# Computed Variants of a Three-Helix Minibinder Against a DUF952 Domain-Containing Protein

The surface covered by the binder is a mixed patch on the DUF952 domain-containing protein: exposed aromatic rings, a greasy strand, a polar loop and a few acidic side chains. The binder is a 63-residue minibinder built from three helices, of which the first and third face the target. Every structure and every outcome reported here is computed; none has been measured in a laboratory.

Target sequence: MSIILHIARRQDWEASVPYGYYEPDSLDTDGFIHCSTIGQTVDIANQFYANQQDLVLLCIDKYQTEAEVKYEVPACAGDEWAGSLFPRIYGPLNLSAVVLVVEFVPGEDGMFKLPAEIGWLIASLN

Starting binder sequence: SAYERMAANVAQAMEAVRQGRLGDLEAALRAYEEAGKDLKGDRRYQNQHQYIKNMLKVLRAMQ

Co-folded model of the target and the binder:
């Protein structure tokens, strides 16, 4: 699967568009952009982003990124993520690699679910 | 400036996708290409242009 996902604040994504590259603060603090697979994203969102509003999912074709993508075990993910590999982008994200951006809003219970558009994106790639 | 017009057209493209309006997305792409016609070698143009085309591909598949 060529698609990896990034949870971004809408304002940060929109501010990046005029420059053609997305450069979140994690590039400075951690050295990379935090991503997840389609299968990981909802659980990560519910663990770390619960009740947060104004988020978007960036759907990224990892084969179109200018920066290197590595799959690594997160240092601070706790026992439930031990040994799980998460995608990381080691540099600015060129907008040309972003194939879809969808709103990522929690339901009434404050919990996220995978947006239907992700299923549609996967189907369109086949 | 050309960059300002390019940014405005990318914003219009993003709105067209959010609304599901294929014709508006196609119009935004044409306006973007006109605004950046002398900047095709520029990395900002290349990244924004391809991003709009990525959105168009997905929106067409959803119709």
């Amino acid at each position: 699967m060529s698609i990896i996902l990034h949870i971004a604040r809408r304002q940060d994504w929109e501010a990046s568009v005029p420059y053609g590259y997305y450069e979140p603060d994690s590039l400075d603090t951690d050295g990379f952009i935090h991503c997840s697979t389609i299968g990981q994203t909802v659980d990560i969102a519910n663990q770390f982003y619960a009740n947060q509003q104004d988020l978007v999912l960036l759907c990224i074709d990892k084969y179109q990124t200018e920066a290197e993508v590595k799959y690594e075990v997160p240092a601070c993910a706790g026992d439930e993520w031990a040994g799980s590999l998460f995608p990381r982008i080691y540099g600015p994200l060129n907008l040309s690699a972003v194939v879809l951006v969808v709103e990522f809003v929690p339901g009434e219970d404050g919990m996220f679910k995978l947006p239907a558009e992700i299923g549609w994106l996967i189907a369109s790639l086949n | 400036s050309a960059y300002e017009r390019m940014a405005a057209n990318v914003a219009q493209a993003m709105e067209a996708v959010r609304q599901g309006r294929l014709g508006d997305l196609e119009a935004a792409l044409r306006a973007y290409e006109e605004a950046g016609k002398d900047l095709k070698g520029d990395r900002r143009y290349q990244n924004q242009h391809q991003y709009i085309k990525n959105m168009l591909k997905v929106l067409r598949a959803m119709q």

On the target, helical residues Trp13, Val17, Pro18 and Tyr19 form one side of the patch, and Gly20 and Tyr21 continue it into a loop. Asn94, Leu95, Ser96 and Val98 lie near the middle, beside strand residues Val99, Leu100 and Val101. Trp120 and Ser124 mark a far edge, and Glu66 adds a negative charge.

In the starting model, helix 1 of the binder places Ala7, Val10 and Met14 against target Pro18 and Val17. Helix 3 supplies most of the remaining contacts, from Arg43 to Met62. Each variant below is compared with the current lead, which at first is this starting design.

## 1. Tyrosine 51 to glutamine

The mutation tyrosine 51 to glutamine, on binder helix 3, is expected to hurt, and by a large margin; the current lead stays. In the lead, Tyr51 lies against target Trp13, Leu95, Val98 and Val101. The model cannot place the variant with confidence, so no contacts can be read for Gln51. A likely reason is that glutamine offers no aromatic ring to this largely hydrophobic pocket.

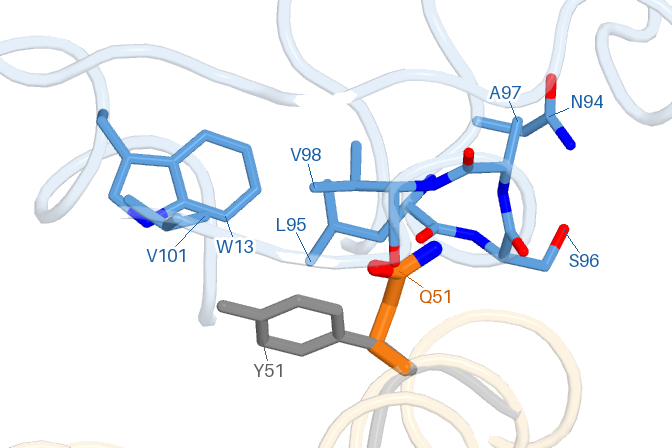
Close-up of tyrosine 51 to glutamine, laid onto the earlier design's pose, with the old side chain gray, the new one orange and target residues, including Trp13, Leu95, Val98 and Val101, blue. Throughout, dashed lines are the polar contacts of just the one model drawn; the text follows the consensus of the predictions, so the two can differ.

## 2. Asparagine 47 to glycine

Replacing asparagine 47 with glycine, on binder helix 3, is expected to hurt, though less severely than the previous variant, and the lead is unchanged. Asn47 hydrogen-bonds to the backbone of target Gly20 and to target Tyr21 and Ser96, and it also packs against Gly20 and Tyr21. Gly47 keeps only faint contact with target Leu95 and Ser96. Binder Ala61 gains a contact with target Ser124, which evidently does not compensate. The probable cause is plain: glycine has no side chain with which to make those bonds.

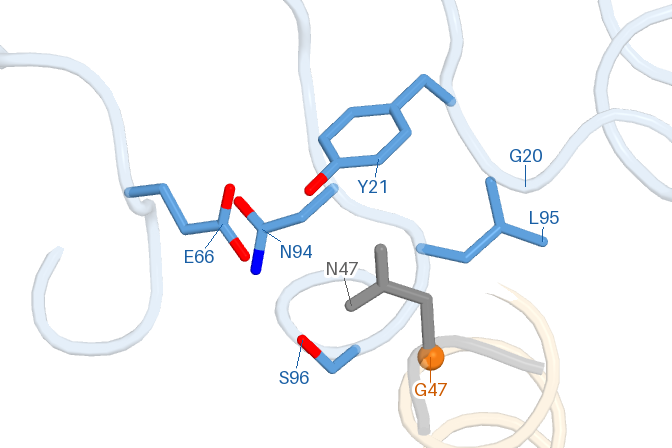
Close-up of asparagine 47 to glycine, with target residues including Gly20, Tyr21 and Ser96.

## 3. Tyrosine 3 to aspartate

The mutation tyrosine 3 to aspartate, near the start of binder helix 1, is expected to hurt badly, so the current lead remains in place. Tyr3 has no lasting contact with the target, and the variant yields no reliable placement. The interface contacts therefore do not explain the loss. The result does show that a position away from the target can still matter to the prediction.

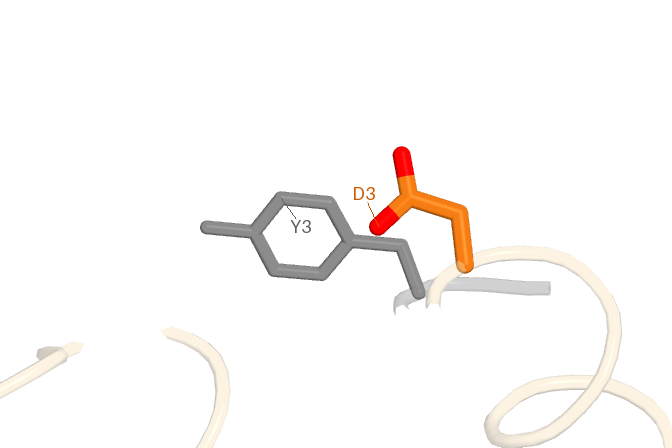
Close-up of tyrosine 3 to aspartate, laid onto the earlier design's pose, with no target residue close enough to be drawn.

## 4. Glutamine 48 to aspartate

With glutamine 48 changed to aspartate, on binder helix 3, the variant is expected to be hurt severely and is not carried forward. The side chain of Gln48 hydrogen-bonds to the backbone of target Val17 and Pro18. Once aspartate is in place, the model no longer settles on a trustworthy pose. Aspartate is shorter than glutamine and negatively charged, which may leave it poorly suited to the same backbone bonds.

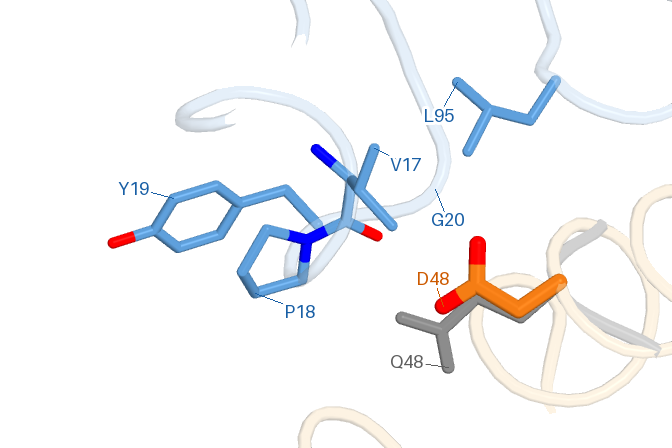
Close-up of glutamine 48 to aspartate, laid onto the earlier design's pose, with target residues including Val17 and Pro18.

## 5. Arginine 44 to tyrosine

Arginine 44 to tyrosine, on binder helix 3, is expected to hurt clearly, and the lead stands. Arg44 packs against target Tyr19. The pose of the variant is too uncertain to say what Tyr44 touches instead. One plausible factor is the loss of arginine's long, positively charged side chain; an added aromatic ring does not make up for it in the prediction.

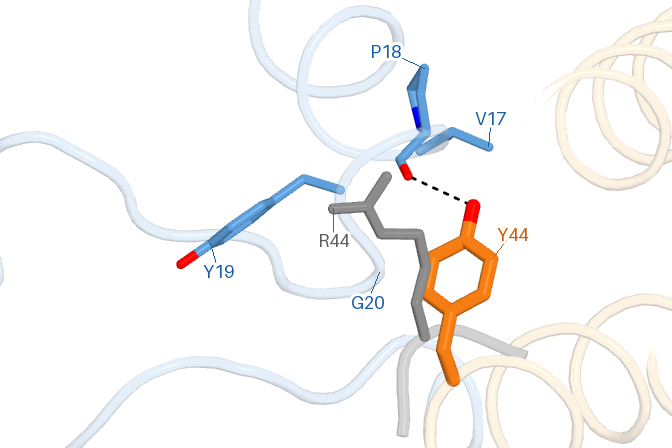
Close-up of arginine 44 to tyrosine, with target residues Val17, Pro18, Tyr19 and Gly20.

## 6. Arginine 44 to tryptophan, tyrosine 51 to tryptophan, alanine 61 to asparagine

This variant combines three mutations on binder helix 3: arginine 44 to tryptophan, tyrosine 51 to tryptophan and alanine 61 to asparagine. Together they are expected to hurt heavily, and the lead does not change. In the lead, Arg44 packs against target Tyr19, Tyr51 fills the space beside target Trp13, Leu95, Val98 and Val101, and Ala61 only grazes target Ser124. No dependable contacts emerge for the three replacements. Added bulk may be part of the problem, but the variant cannot show which mutation is responsible.

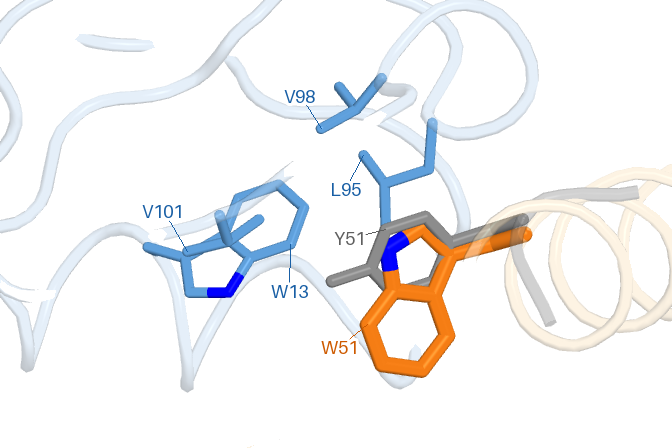
Close-up of tyrosine 51 to tryptophan, with target residues Trp13, Leu95, Val98 and Val101.

## 7. Methionine 62 to arginine

Methionine 62 to arginine, near the end of binder helix 3, is expected to help, and this variant becomes the current lead. Met62 packs against target Trp120, and Arg62 does the same, so the listed contact is unchanged. A tentative reason is that arginine is long enough to cover the ring while its charge suits a position near water better than methionine does.

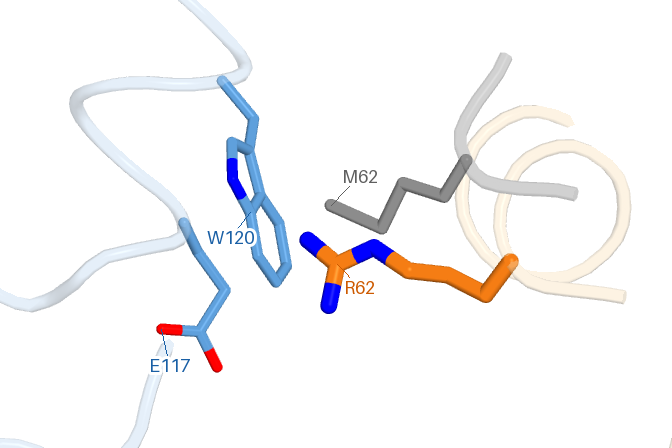
Close-up of methionine 62 to arginine, with target residues Glu117 and Trp120.

## 8. Tyrosine 51 to tryptophan, asparagine 54 to tyrosine, valine 58 to methionine

Three mutations on binder helix 3 are made at once: tyrosine 51 to tryptophan, asparagine 54 to tyrosine and valine 58 to methionine. The set is expected to hurt by a wide margin, and the current lead is kept. Trp51 still packs against target Trp13, Leu95 and Val98, and adds Val17. Met58 keeps Leu100 and adds Leu121. Tyr54, however, packs on Val98 and Val99 without the hydrogen bonds that Asn54 makes to the backbone of target Ser96 and Val98, and binder Asn47 loses its packing on Gly20. The lost polar bonds may outweigh the added hydrophobic contact, although the separate effects remain unresolved.

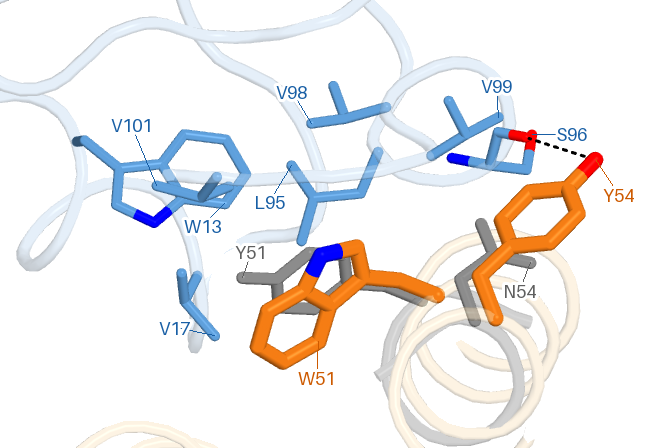
Close-up of tyrosine 51 to tryptophan and asparagine 54 to tyrosine, with target residues including Trp13, Val17, Ser96, Val98 and Val99.

## 9. Glutamine 50 to leucine

Glutamine 50 to leucine, on binder helix 3, is expected to hurt strongly; the lead holds. Gln50 packs against target Ser96, whereas the position of Leu50 cannot be modelled with confidence. Leucine is similar in size but lacks a polar group, which may make it a poor match for the polar serine.

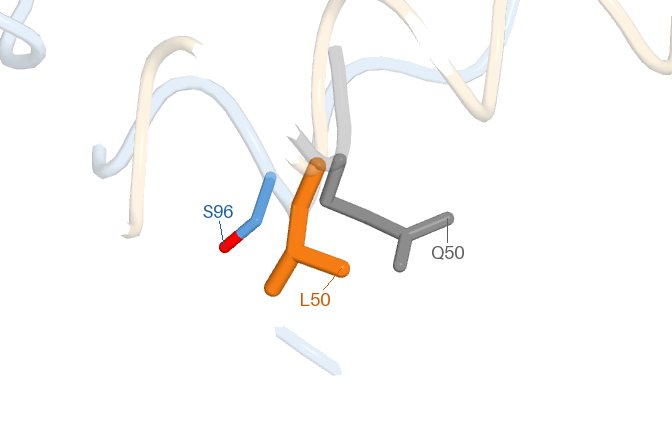
Close-up of glutamine 50 to leucine, with target residue Ser96.

## 10. Arginine 18 to lysine

Arginine 18 to lysine, on binder helix 1, is expected to make essentially no difference, and the current lead is retained. Arg18 forms a salt bridge with target Glu14, and Lys18 forms it too. The shared positive charge probably accounts for the even result.

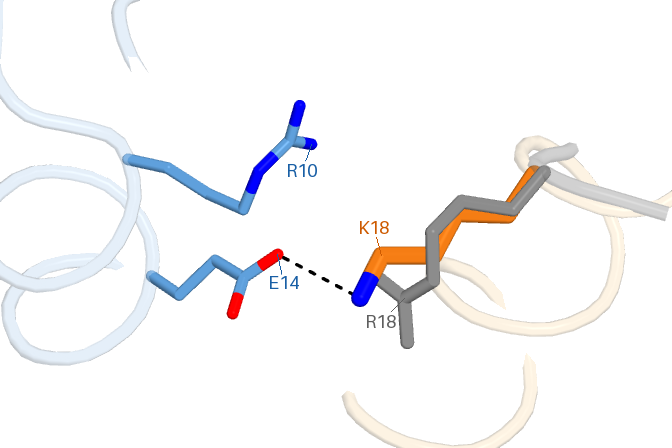
Close-up of arginine 18 to lysine, with target residues Arg10 and Glu14.

## 11. Methionine 14 to phenylalanine

Methionine 14 to phenylalanine, on binder helix 1, is expected to hurt greatly and is set aside. Met14 packs against target Glu14 and Val17. For Phe14 the model offers no firm placement. The rigid, bulky ring may fit less easily here than the flexible methionine chain.

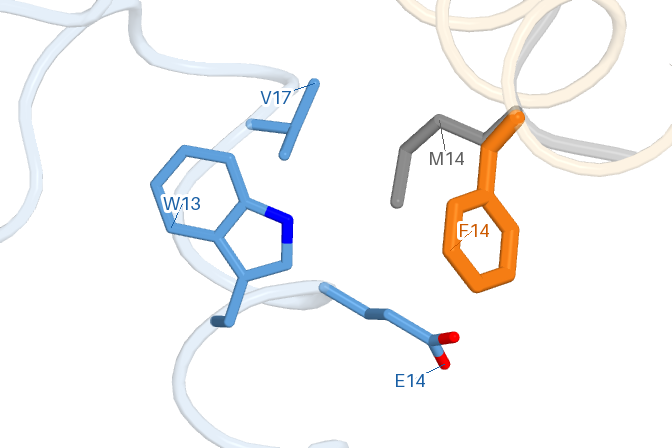
Close-up of methionine 14 to phenylalanine, laid onto the earlier design's pose, with target residues Trp13, Glu14 and Val17.

## 12. Asparagine 47 to histidine, glutamine 48 to tyrosine, valine 58 to isoleucine

Here asparagine 47 becomes histidine, glutamine 48 becomes tyrosine and valine 58 becomes isoleucine, all on binder helix 3. The combination is expected to hurt very substantially, leaving the lead as it was. Asn47 and Gln48 both hydrogen-bond to the target's backbone, at Gly20 and at Val17 and Pro18 respectively; Asn47 also bonds to Tyr21 and Ser96. Val58 packs on target Leu100. None of the replacements has a clear modelled position. Disrupting two polar anchors together is a reasonable suspect, but the blame cannot be divided.

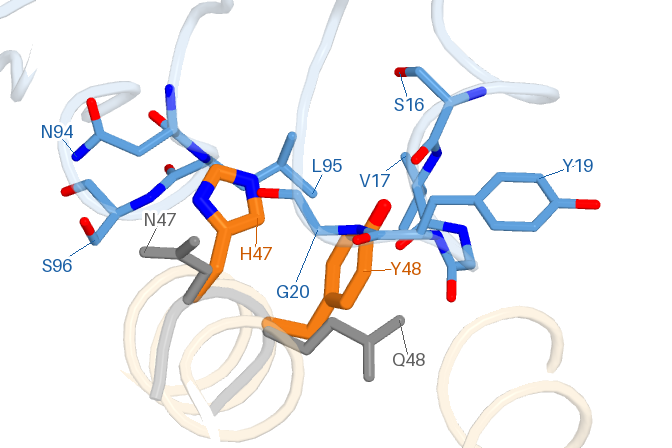
Close-up of asparagine 47 to histidine and glutamine 48 to tyrosine, laid onto the earlier design's pose, with target residues including Val17, Pro18, Gly20 and Ser96.

## 13. Tyrosine 32 to phenylalanine

Tyrosine 32 to phenylalanine, on binder helix 2, is expected to help, and the variant is carried forward as the current lead. Neither Tyr32 nor Phe32 has a lasting contact with the target. The mutation removes one hydroxyl group and keeps the ring, but the interface gives no explanation for the gain.

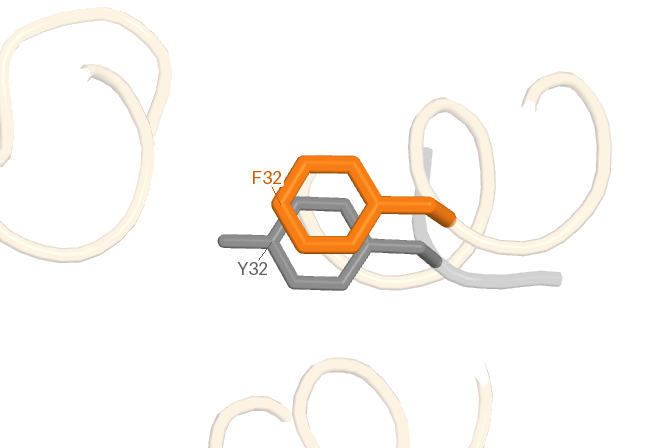
Close-up of tyrosine 32 to phenylalanine, with no target residue close enough to be drawn.

## 14. Glutamine 50 to lysine

Glutamine 50 to lysine, on binder helix 3, is expected to hurt markedly, and the lead is not replaced. Lys50 still packs against target Ser96, as Gln50 does, while binder Asn47 loses its packing on target Asn94. Keeping the serine contact is evidently not enough; the added positive charge may be unwelcome here.

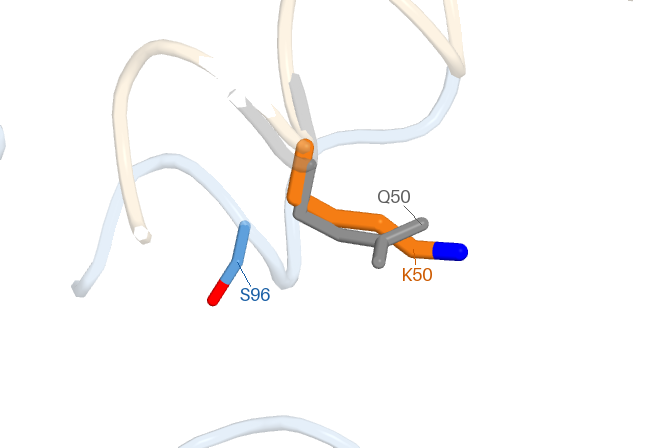
Close-up of glutamine 50 to lysine, with target residue Ser96.

## 15. Glutamine 50 to tyrosine

Glutamine 50 to tyrosine, at the same helix 3 position, is expected to hurt by a large amount, so the lead persists. Gln50 packs against target Ser96; Tyr50 has no well-defined place in the model. Its larger aromatic side chain may be hard to accommodate beside the small serine.

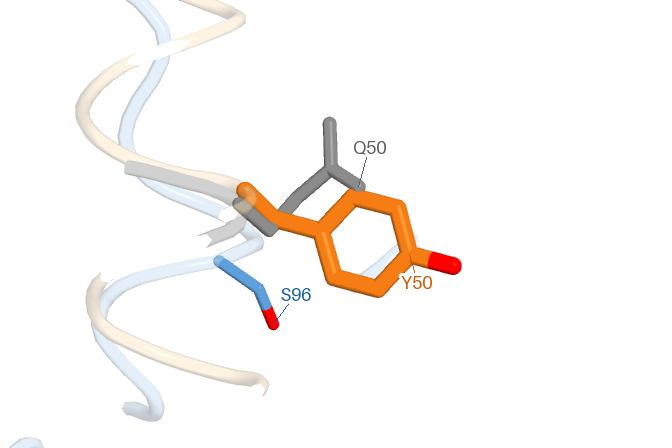
Close-up of glutamine 50 to tyrosine, with target residue Ser96.

## 16. Arginine 62 to methionine

Arginine 62 to methionine, which restores the starting residue on binder helix 3, is expected to hurt, and the lead keeps its arginine. Both side chains pack against target Trp120, so the contact alone does not separate them. The result agrees with the earlier exchange at this position, and again the charge of arginine is the likeliest difference.

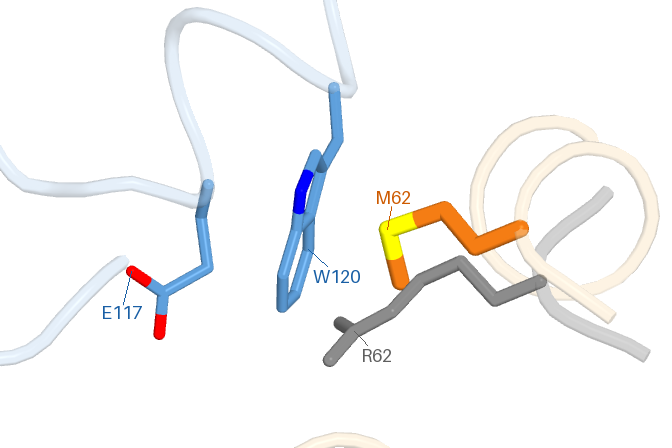
Close-up of arginine 62 to methionine, with target residues Glu117 and Trp120.

## 17. Alanine 2 to arginine, methionine 14 to glutamate, arginine 43 to lysine

This variant joins alanine 2 to arginine and methionine 14 to glutamate, on binder helix 1, with arginine 43 to lysine on helix 3. The trio is expected to help, and it becomes the current lead. Arg2, like Ala2, has no steady target contact. Binder Glu14 gives up Met14's packing on target Val17 and hydrogen-bonds to target Trp13. Lys43 keeps the salt bridge with target Glu66 and adds packing on Tyr21.

Elsewhere, binder Val17 reaches target Leu100, Arg44 reaches Pro18 and Ala61 reaches Ser124, while Asn47 loses its contacts with Tyr21 and Asn94. The new polar and charged contacts may contribute, but the gain belongs to the set and cannot be assigned to one mutation.

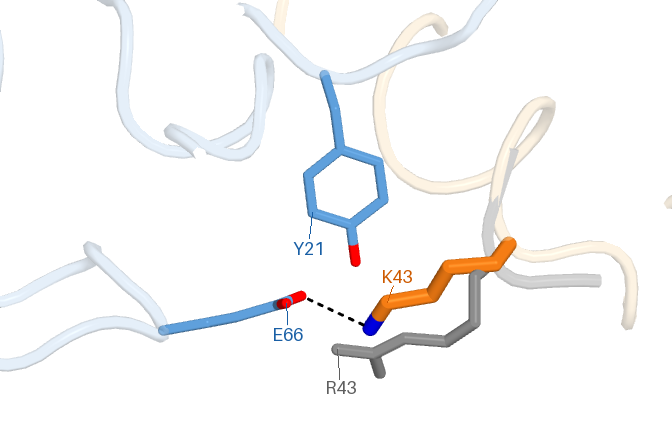
Close-up of arginine 43 to lysine, with target residues Tyr21 and Glu66.

## Final design and what this target wants

The last variant is the overall best, and it is predicted to be far better than the starting design. It carries arginine 2, glutamate 14, phenylalanine 32, lysine 43 and arginine 62.

Final binder sequence: SRYERMAANVAQAEEAVRQGRLGDLEAALRAFEEAGKDLKGDKRYQNQHQYIKNMLKVLRARQ

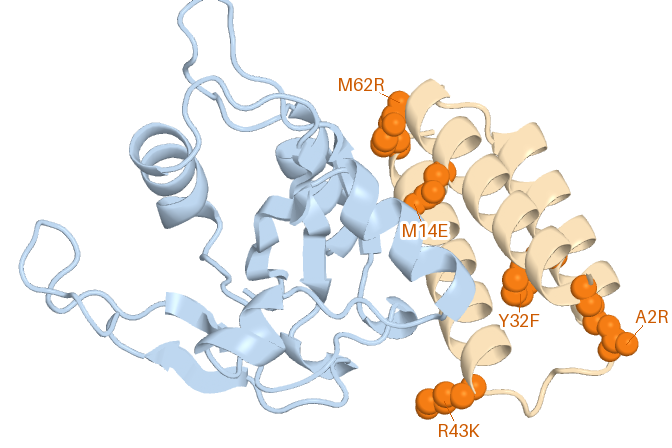
The whole final complex, with the target pale blue, the binder pale orange and the side chains that differ from the start shown as orange spheres.

The predictions favor a binder whose third helix carries most of the interface. At position 51 they favor tyrosine against target Trp13, Leu95, Val98 and Val101: glutamine fails alone, and tryptophan appears only in losing combinations. Positions 47 and 48 call for asparagine and glutamine, whose side chains reach the target's backbone. Glycine at 47 and aspartate at 48 are each expected to hurt. Asparagine 54 makes similar bonds, but its replacement is tested only alongside other mutations.

Position 50, beside target Ser96, favors neutral, polar glutamine over leucine, lysine or tyrosine. Position 44 favors arginine over tyrosine next to Tyr19, and position 62 favors arginine over methionine on Trp120, in both directions of exchange. A positive charge at 18 suits target Glu14, whether from arginine or lysine. Lysine at 43 still pairs with Glu66, though its own effect is not isolated.

On helix 1, phenylalanine at 14 is best avoided, while glutamate is supported only as part of a group. Away from the interface, the predictions favor phenylalanine at 32 and disfavor aspartate at 3, for reasons the contacts do not reveal. Overall, they favor keeping the polar anchors and the central tyrosine, and they give little support to adding bulk or grease for its own sake.